Student: What is the starting design, and how does it sit?

Tutor: It is a nanobody against the sulfur carrier protein ThiS from Leminorella grimontii. All structures and binding effects here are computed, with no binder made or tested.

Student: These are the sequences, numbered sequentially rather than by an antibody scheme.

Target: MQITLNDTPMELQDSAALSDLLVQLGHPTQGIAIAVNQTIVPKTAWETHRLYHGDSVLMFQAIAGG

Starting nanobody: QVQLVESGGGLVQAGGSLRLSCAASGSVSILSAMGWYRQAPGKERELVAAITLRRGRTYYADSVKGRFTISRDNAKNTVYLQMNSLKPEDTAVYYCAALGKDLRTSYWGQGTQVTVSS

Folding the sequences together gives this model.
């Protein structure tokens, strides 16, 4: 399936959750914020929040002191 | 690099409005998104609103949806946060932030205090 991450197209498995996106990016999870389709998704929901074809994802780094 | 200059904070009564501005200067073409964070005393810094710089897609925290609007003026490399129907719970330091196209480099303003009195 295809999603956009900060306006950039990205391919994911059809059953991907937000946590799978983060693994694919290799991005540290410390100090980041994630939003899907205009809604911020809390970190406690990243393993269960499922992504669908055409989803718009924002990643933004919230500073956590380093 | 990139510099962010904030303005527009202040003291306002509940139900009032404020408009924050953030002007970006320098190598602004390296940015993918801009947005606003806030941090209340004793709380973690939270993303309030963001806008992507290529397509202009907007994102909001649930607590501000319907009350806050982020927008931008591409000619001035400036983003705005229109804050309406303000509540005491909106009291915080508001920070302008930008994220590079690398998704790893962030830039921050100095913060502007917003205080909403009952």
């Amino acid at each position: 399936m295809q999603i956009t991450l900060n306006d950039t197209p990205m391919e994911l498995q059809d059953s991907a959750a937000l946590s799978d996106l983060l693994v694919q990016l290799g991005h540290p999870t410390q100090g980041i914020a994630i939003a899907v389709n205009q809604t911020i998704v809390p970190k406690t929901a990243w393993e269960t929040h499922r992504l669908y074809h055409g989803d718009s994802v924002l990643m933004f780094q919230a500073i956590a002191g380093g | 690099q990139v510099q962010l200059v904030e303005s527009g904070g202040g003291l306002v009564q509940a139900g009032g409005s404020l408009r924050l501005s953030c002007a970006a200067s320098g190598s602004v073409s390296i940015l993918s998104a801009m947005g606003w964070y806030r941090q209340a005393p004793g709380k973690e810094r939270e993303l309030v609103a963001a806008i992507t710089l290529r397509r202009g897609r907007t994102y909001y925290a649930d607590s501000v949806k319907g009350r806050f609007t982020i927008s931008r003026d591409n000619a001035k490399n400036t983003v705005y946060l229109q804050m309406n129907s303000l509540k005491p719970e909106d009291t915080a330091v508001y920070y302008c932030a930008a994220l590079g196209k690398d998704l790893r480099t962030s830039y921050w303003g100095q913060g502007t205090q917003v205080t909403v009195s009952s």

Tutor: CDR2 meets the target's Asp7 and strand residues including Leu58. CDR3 reaches its Asn6, His27 and Gln61, while all around its Phe60 lie side chains from both loops and the framework.

Student: The binder's Arg54, in CDR2, rests against the target's Asp7 and hydrogen-bonds to its backbone. Characterise binding with Arg54Gln.

Tutor: Predicted binding is unchanged. Gln54 bonds to Asp7 through its own backbone, so arginine's charge seems dispensable.

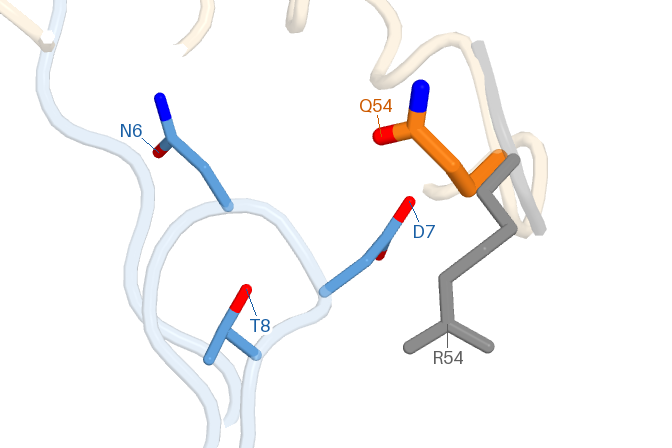
Arg54Gln near the target's Asn6, Asp7 and Thr8, with the old side chain gray, the new orange and the target blue. Dashes in these pictures mark polar contacts in a single prediction; the text goes by what most predictions agree on, which may be fewer bonds.

Student: Neighbouring Arg57 hydrogen-bonds to the target's Thr4 and Ser56. How would Arg54Ile+Arg57Ser shift binding?

Tutor: Probably not at all, by prediction. Ile54 makes a backbone bond to Asp7; short Ser57 gives up both of arginine's bonds, apparently at little cost.

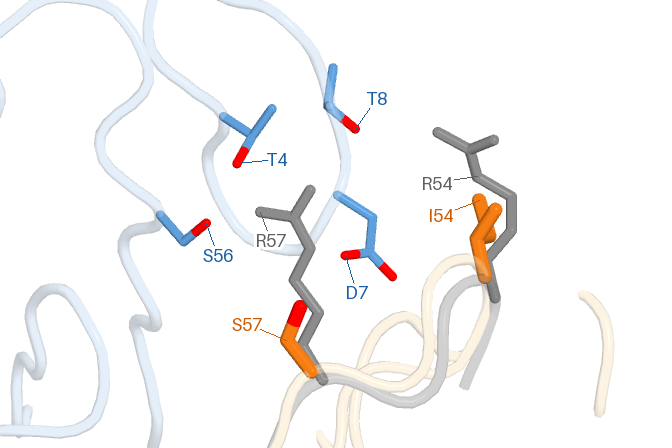
Arg54Ile+Arg57Ser with the target's Thr4, Asp7 and Ser56.

Student: Is Arg54Glu, beside that same Asp7, an upgrade?

Tutor: No, it's a predicted sideways move. Glu54 still leans on Asp7, without a hydrogen bond. Even like charge is tolerated.

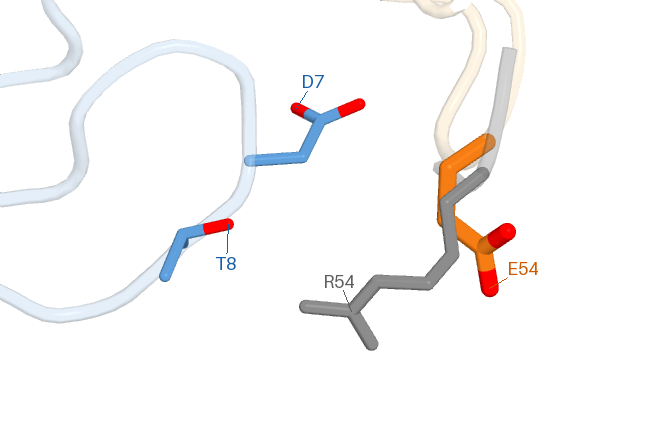
Arg54Glu beside the target's Asp7 and Thr8.

Student: In CDR3, Leu103 touches the target's Leu5, Asn6 and Met59, and its backbone bonds to His27. What does Leu103Ile do?

Tutor: Modelled binding is unchanged. The branched isomer contacts only Asn6 and His27, suggesting an exact fit is unnecessary.

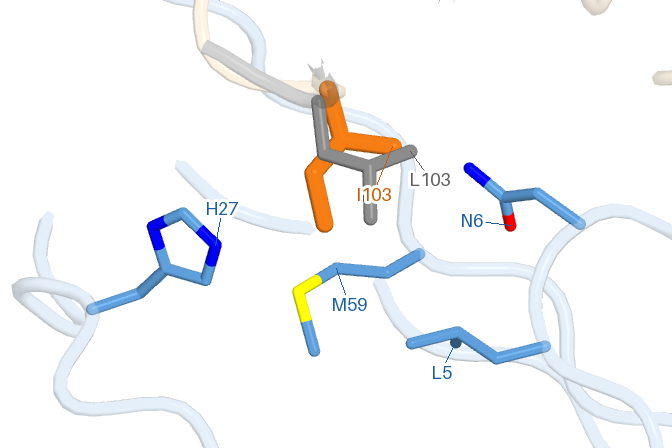
Leu103Ile among the target's Leu5, Asn6, His27 and Met59.

Student: How would Leu103Ser shift things there?

Tutor: Binding is expected to stay put. Serine's hydrogen bond to Asn6 may offset the lost hydrophobic contact.

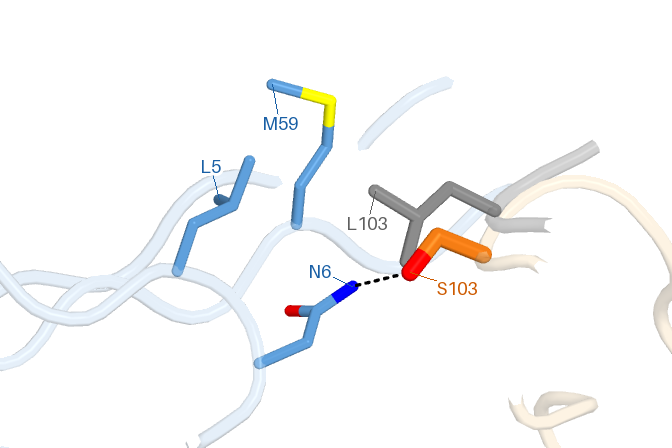
Leu103Ser with the target's Leu5, Asn6 and Met59.

Student: Is Arg57Thr, at the contact with Thr4 and Ser56, an upgrade?

Tutor: No, it's computed as level. Like serine, threonine only grazes Asp7, so arginine's reach looks optional here.

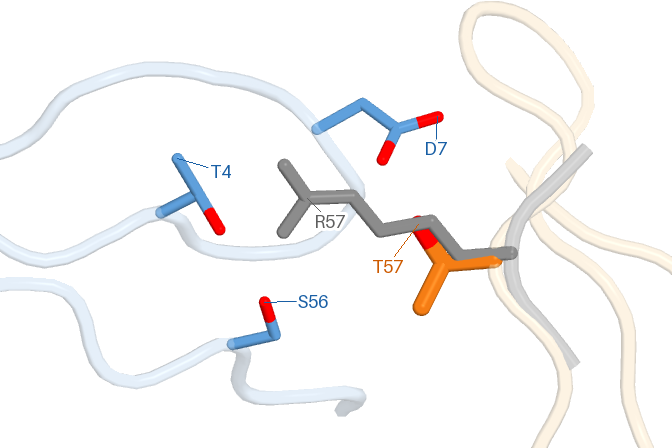
Arg57Thr with the target's Thr4, Asp7 and Ser56.

Student: Met34, in CDR1, hardly meets the target's Phe60. Characterise Met34Phe.

Tutor: Predicted binding improves, making this the current lead. Phe34 is equally peripheral, but the binder's Tyr59 gains a bond to Ser56 and its Leu99 reaches Gln61, while some other contacts go. This position usually faces the nanobody's core, so the effect may be indirect.

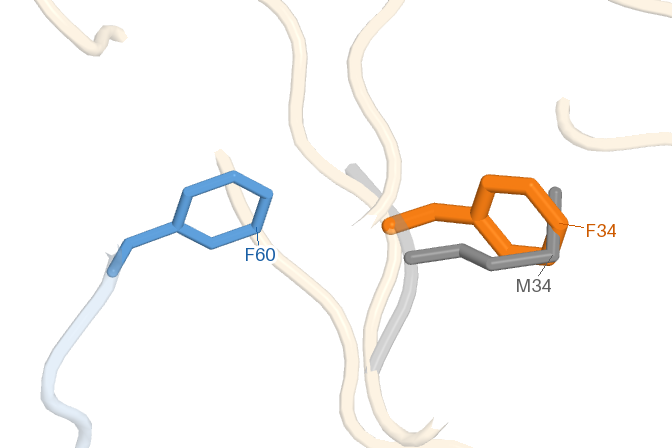
Met34Phe near the target's Phe60.

Student: In this lead, Arg57 still holds Thr4 and Ser56, and Leu103 rests on Asn6. How would Arg57Lys+Leu103Ser shift binding?

Tutor: It is predicted to weaken. Ser103 bonds to Asn6, but Lys57 only brushes Ser56, and the two contacts just gained disappear. Leu103Ser was neutral earlier, but on another background, so neither mutation can be singled out.

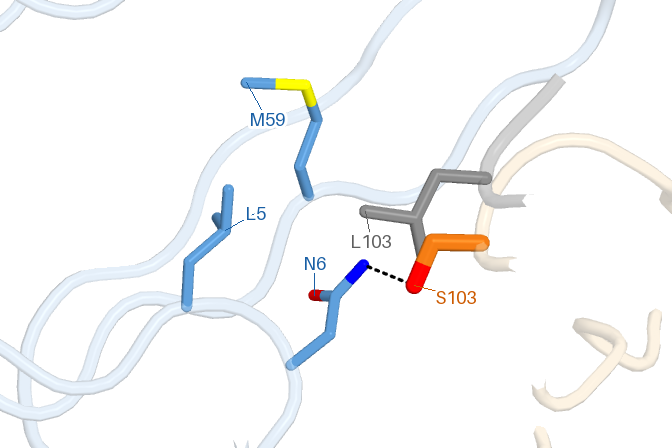
Leu103Ser, from the pair, with the target's Leu5, Asn6 and Met59.

Student: Ala50 skims the target's Leu58, and Arg55 touches Asp7 and bonds to it by its backbone. Is Ala50Leu+Arg55His an upgrade?

Tutor: No, it's a large predicted downgrade, with no reliable binding pose. Leucine might crowd the target's strands, though histidine could also be responsible.

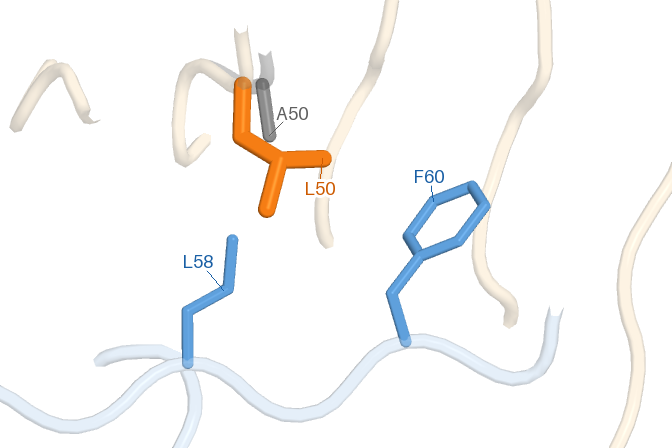
Ala50Leu, from the pair, with the target's Leu58 and Phe60.

Student: Characterise Arg57Tyr, again at Thr4 and Ser56.

Tutor: Predicted binding is severely impaired, and the pose is uncertain. Since small residues were tolerated earlier, the rigid ring's bulk is a likelier cause than lost bonds.

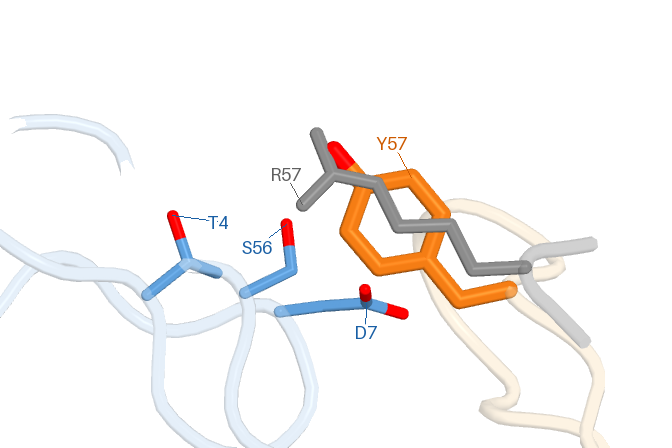
Arg57Tyr with the target's Thr4, Asp7 and Ser56.

Student: Tyr59 lies against the target's Ala35, Gln38 and Leu58 and bonds to Ser56. With Ala50 near Leu58 too, how would Ala50Gly+Tyr59Lys shift binding?

Tutor: It is expected to weaken greatly, and no convincing pose emerges. Losing the ring may strip useful packing, or glycine may loosen the strand.

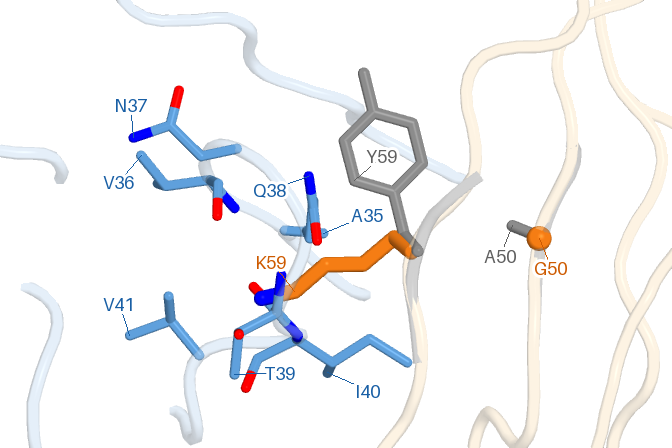
Ala50Gly+Tyr59Lys laid onto the earlier pose, with the target's Ala35 through Val41.

Student: The binder's Thr58 scarcely touches the target's Gln38, while Leu99 contacts Phe60 and Gln61. Is Thr58Pro+Leu99Gln an upgrade?

Tutor: Yes, a predicted upgrade, and both join the current lead. Gln99 keeps the Phe60 contact and hydrogen-bonds to Gln61's backbone, which leucine's side chain cannot do. Pro58 stays marginal, and the binder's Ser32 gains a bond to Asn6. The amide is a plausible cause, but this step cannot divide the credit.

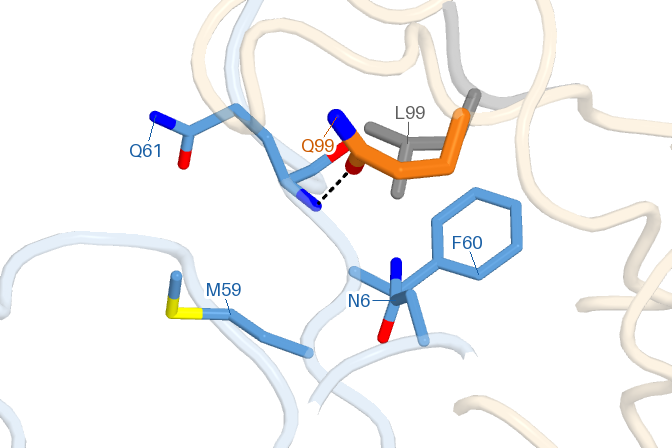
Leu99Gln, from the pair, with the target's Asn6, Met59, Phe60 and Gln61.

Student: Tyr59 now touches Ala35, Gln38 and Leu58 without its Ser56 bond. Characterise Tyr59His.

Tutor: Modelled binding improves, so this becomes the current lead. His59 keeps those contacts, adds Asn37 and bonds to Gln38's backbone. A smaller ring with bonding nitrogens seems to suit this partly polar patch.

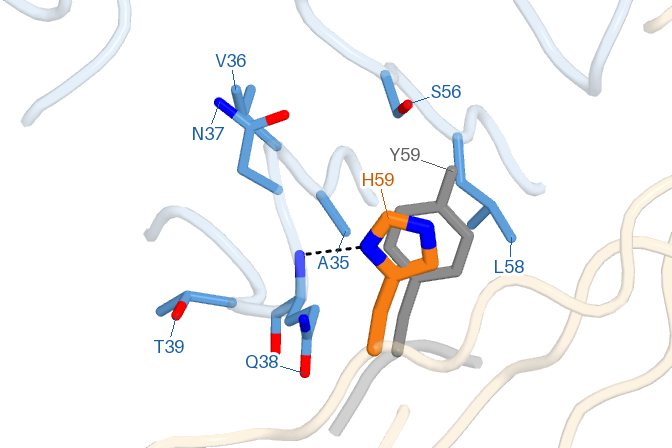
Tyr59His with the target's Ala35, Asn37, Gln38 and Leu58.

Student: Arg55 still touches and bonds to Asp7. How would Arg55Ala shift binding?

Tutor: No real shift is predicted, so the lead stands. Alanine loses the packing but retains the backbone bond, which may be what matters.

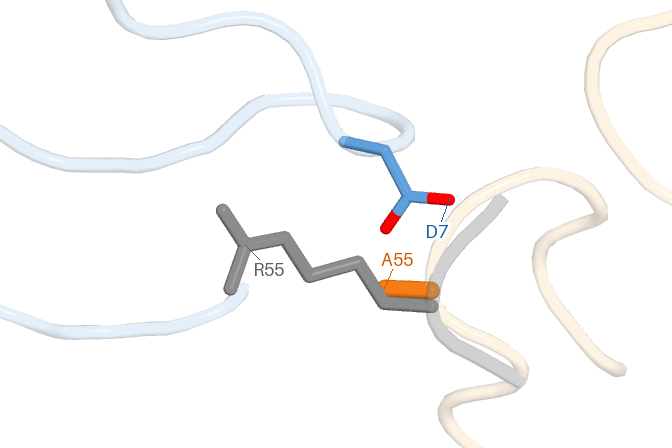
Arg55Ala beside the target's Asp7.

Student: The binder's Gly35 and Ala98 both just graze the target's Phe60. Is Gly35Ser+Ala98Phe an upgrade?

Tutor: No, it's a steep predicted downgrade. Ser35 presses against Phe60, Phe98 adds little contact, and His59 loses Asn37. Added bulk may disturb the fit, but the contacts don't settle why.

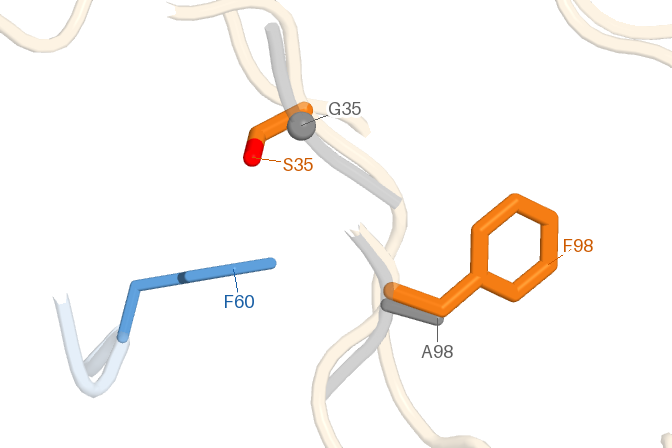
Gly35Ser+Ala98Phe near the target's Phe60.

Student: Thr52, in CDR2, touches and hydrogen-bonds to Asp7. Characterise Thr52Asn.

Tutor: Computed binding is badly impaired. Asn52 touches Asp7 without bonding, and the binder's Arg54 and Arg55 lose their bonds to it too. Threonine's hydroxyl probably organises the whole loop around that carboxylate.

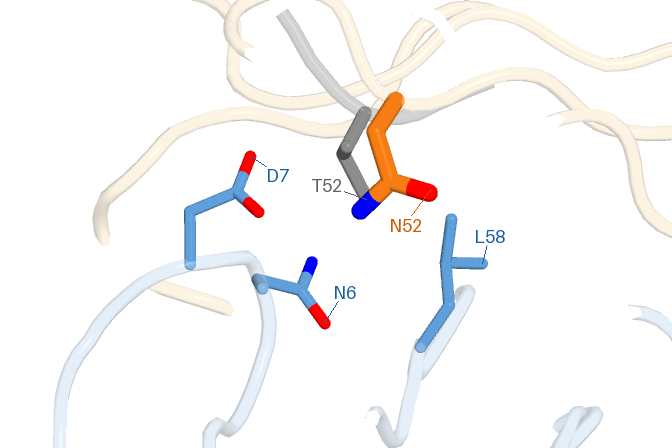
Thr52Asn with the target's Asn6, Asp7 and Leu58.

Student: Arg54 bonds to Asp7, and Pro58 skims Gln38. How would Arg54Lys+Pro58Ser shift binding?

Tutor: It is expected to hold steady. Lys54 keeps its backbone bond and Ser58 stays marginal, suggesting proline is not essential.

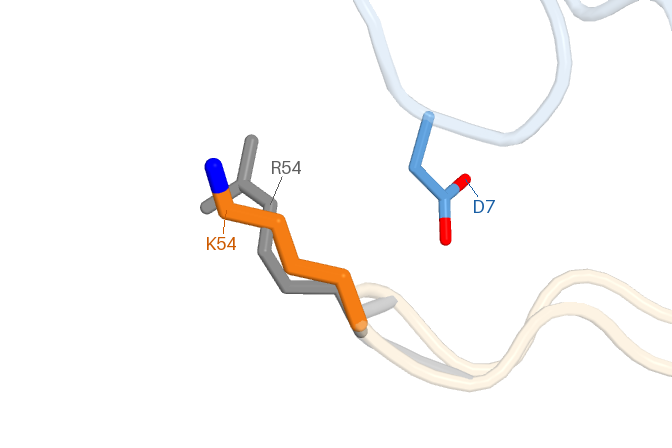
Arg54Lys, from the pair, beside the target's Asp7.

Student: Ser106, in CDR3, bonds to the backbone of the target's Gln61, and Gly35 borders Phe60. Is Gly35Ser+Ser106Asp an upgrade?

Tutor: No, it's a major predicted downgrade, without a dependable pose. Aspartate may not replace the hydroxyl's bond. Both pairs containing Gly35Ser fare badly, which casts suspicion on it without isolating it.

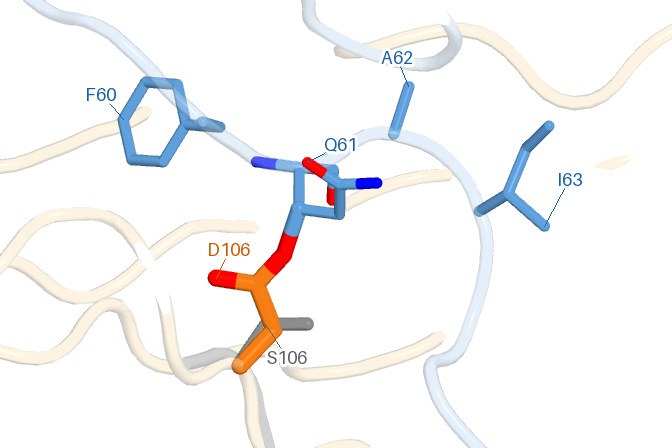
Ser106Asp, from the pair, with the target's Phe60 through Ile63.

Student: Characterise Arg54Lys alone, at the Asp7 contact.

Tutor: Predicted binding is unchanged. Lysine loses the bond to Asp7's backbone but keeps the one from its own, again suggesting the side chain matters little.

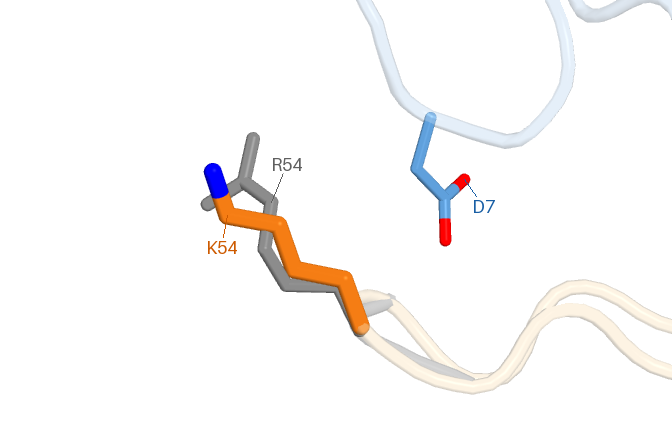
Arg54Lys alone beside the target's Asp7.

Student: Which design is best overall?

Tutor: The one carrying Met34Phe+Thr58Pro+Tyr59His+Leu99Gln. It is predicted to bind far better than the start, with moderate confidence in the modelled interface.

Its sequence: QVQLVESGGGLVQAGGSLRLSCAASGSVSILSAFGWYRQAPGKERELVAAITLRRGRPHYADSVKGRFTISRDNAKNTVYLQMNSLKPEDTAVYYCAAQGKDLRTSYWGQGTQVTVSS

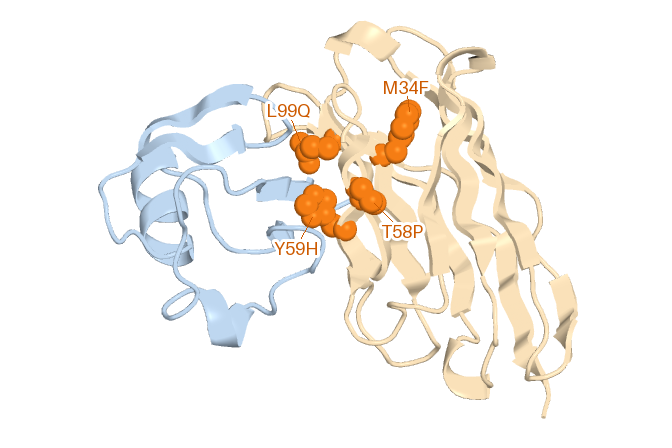
The final complex, target pale blue and binder pale orange, with mutated side chains as orange spheres.

Student: So what does this target want from a binder?

Tutor: The predictions favor threonine at binder position 52, anchoring the loop on the target's Asp7, and histidine at 59, packing on its Ala35 and Leu58 while bonding to Gln38. They favor phenylalanine at 34, probably indirectly, and glutamine at 99 against Phe60 and Gln61, though that came with Pro58.

Position 54 accepts varied side chains, 55 accepts alanine, and 57 and 103 tolerated smaller residues in the starting design. Avoid asparagine at 52 and tyrosine at 57. On the weaker evidence of paired mutations, keep Gly35, Ala50 and Ala98 small and unchanged near the target's Leu58 and Phe60, and preserve Ser106's hydroxyl.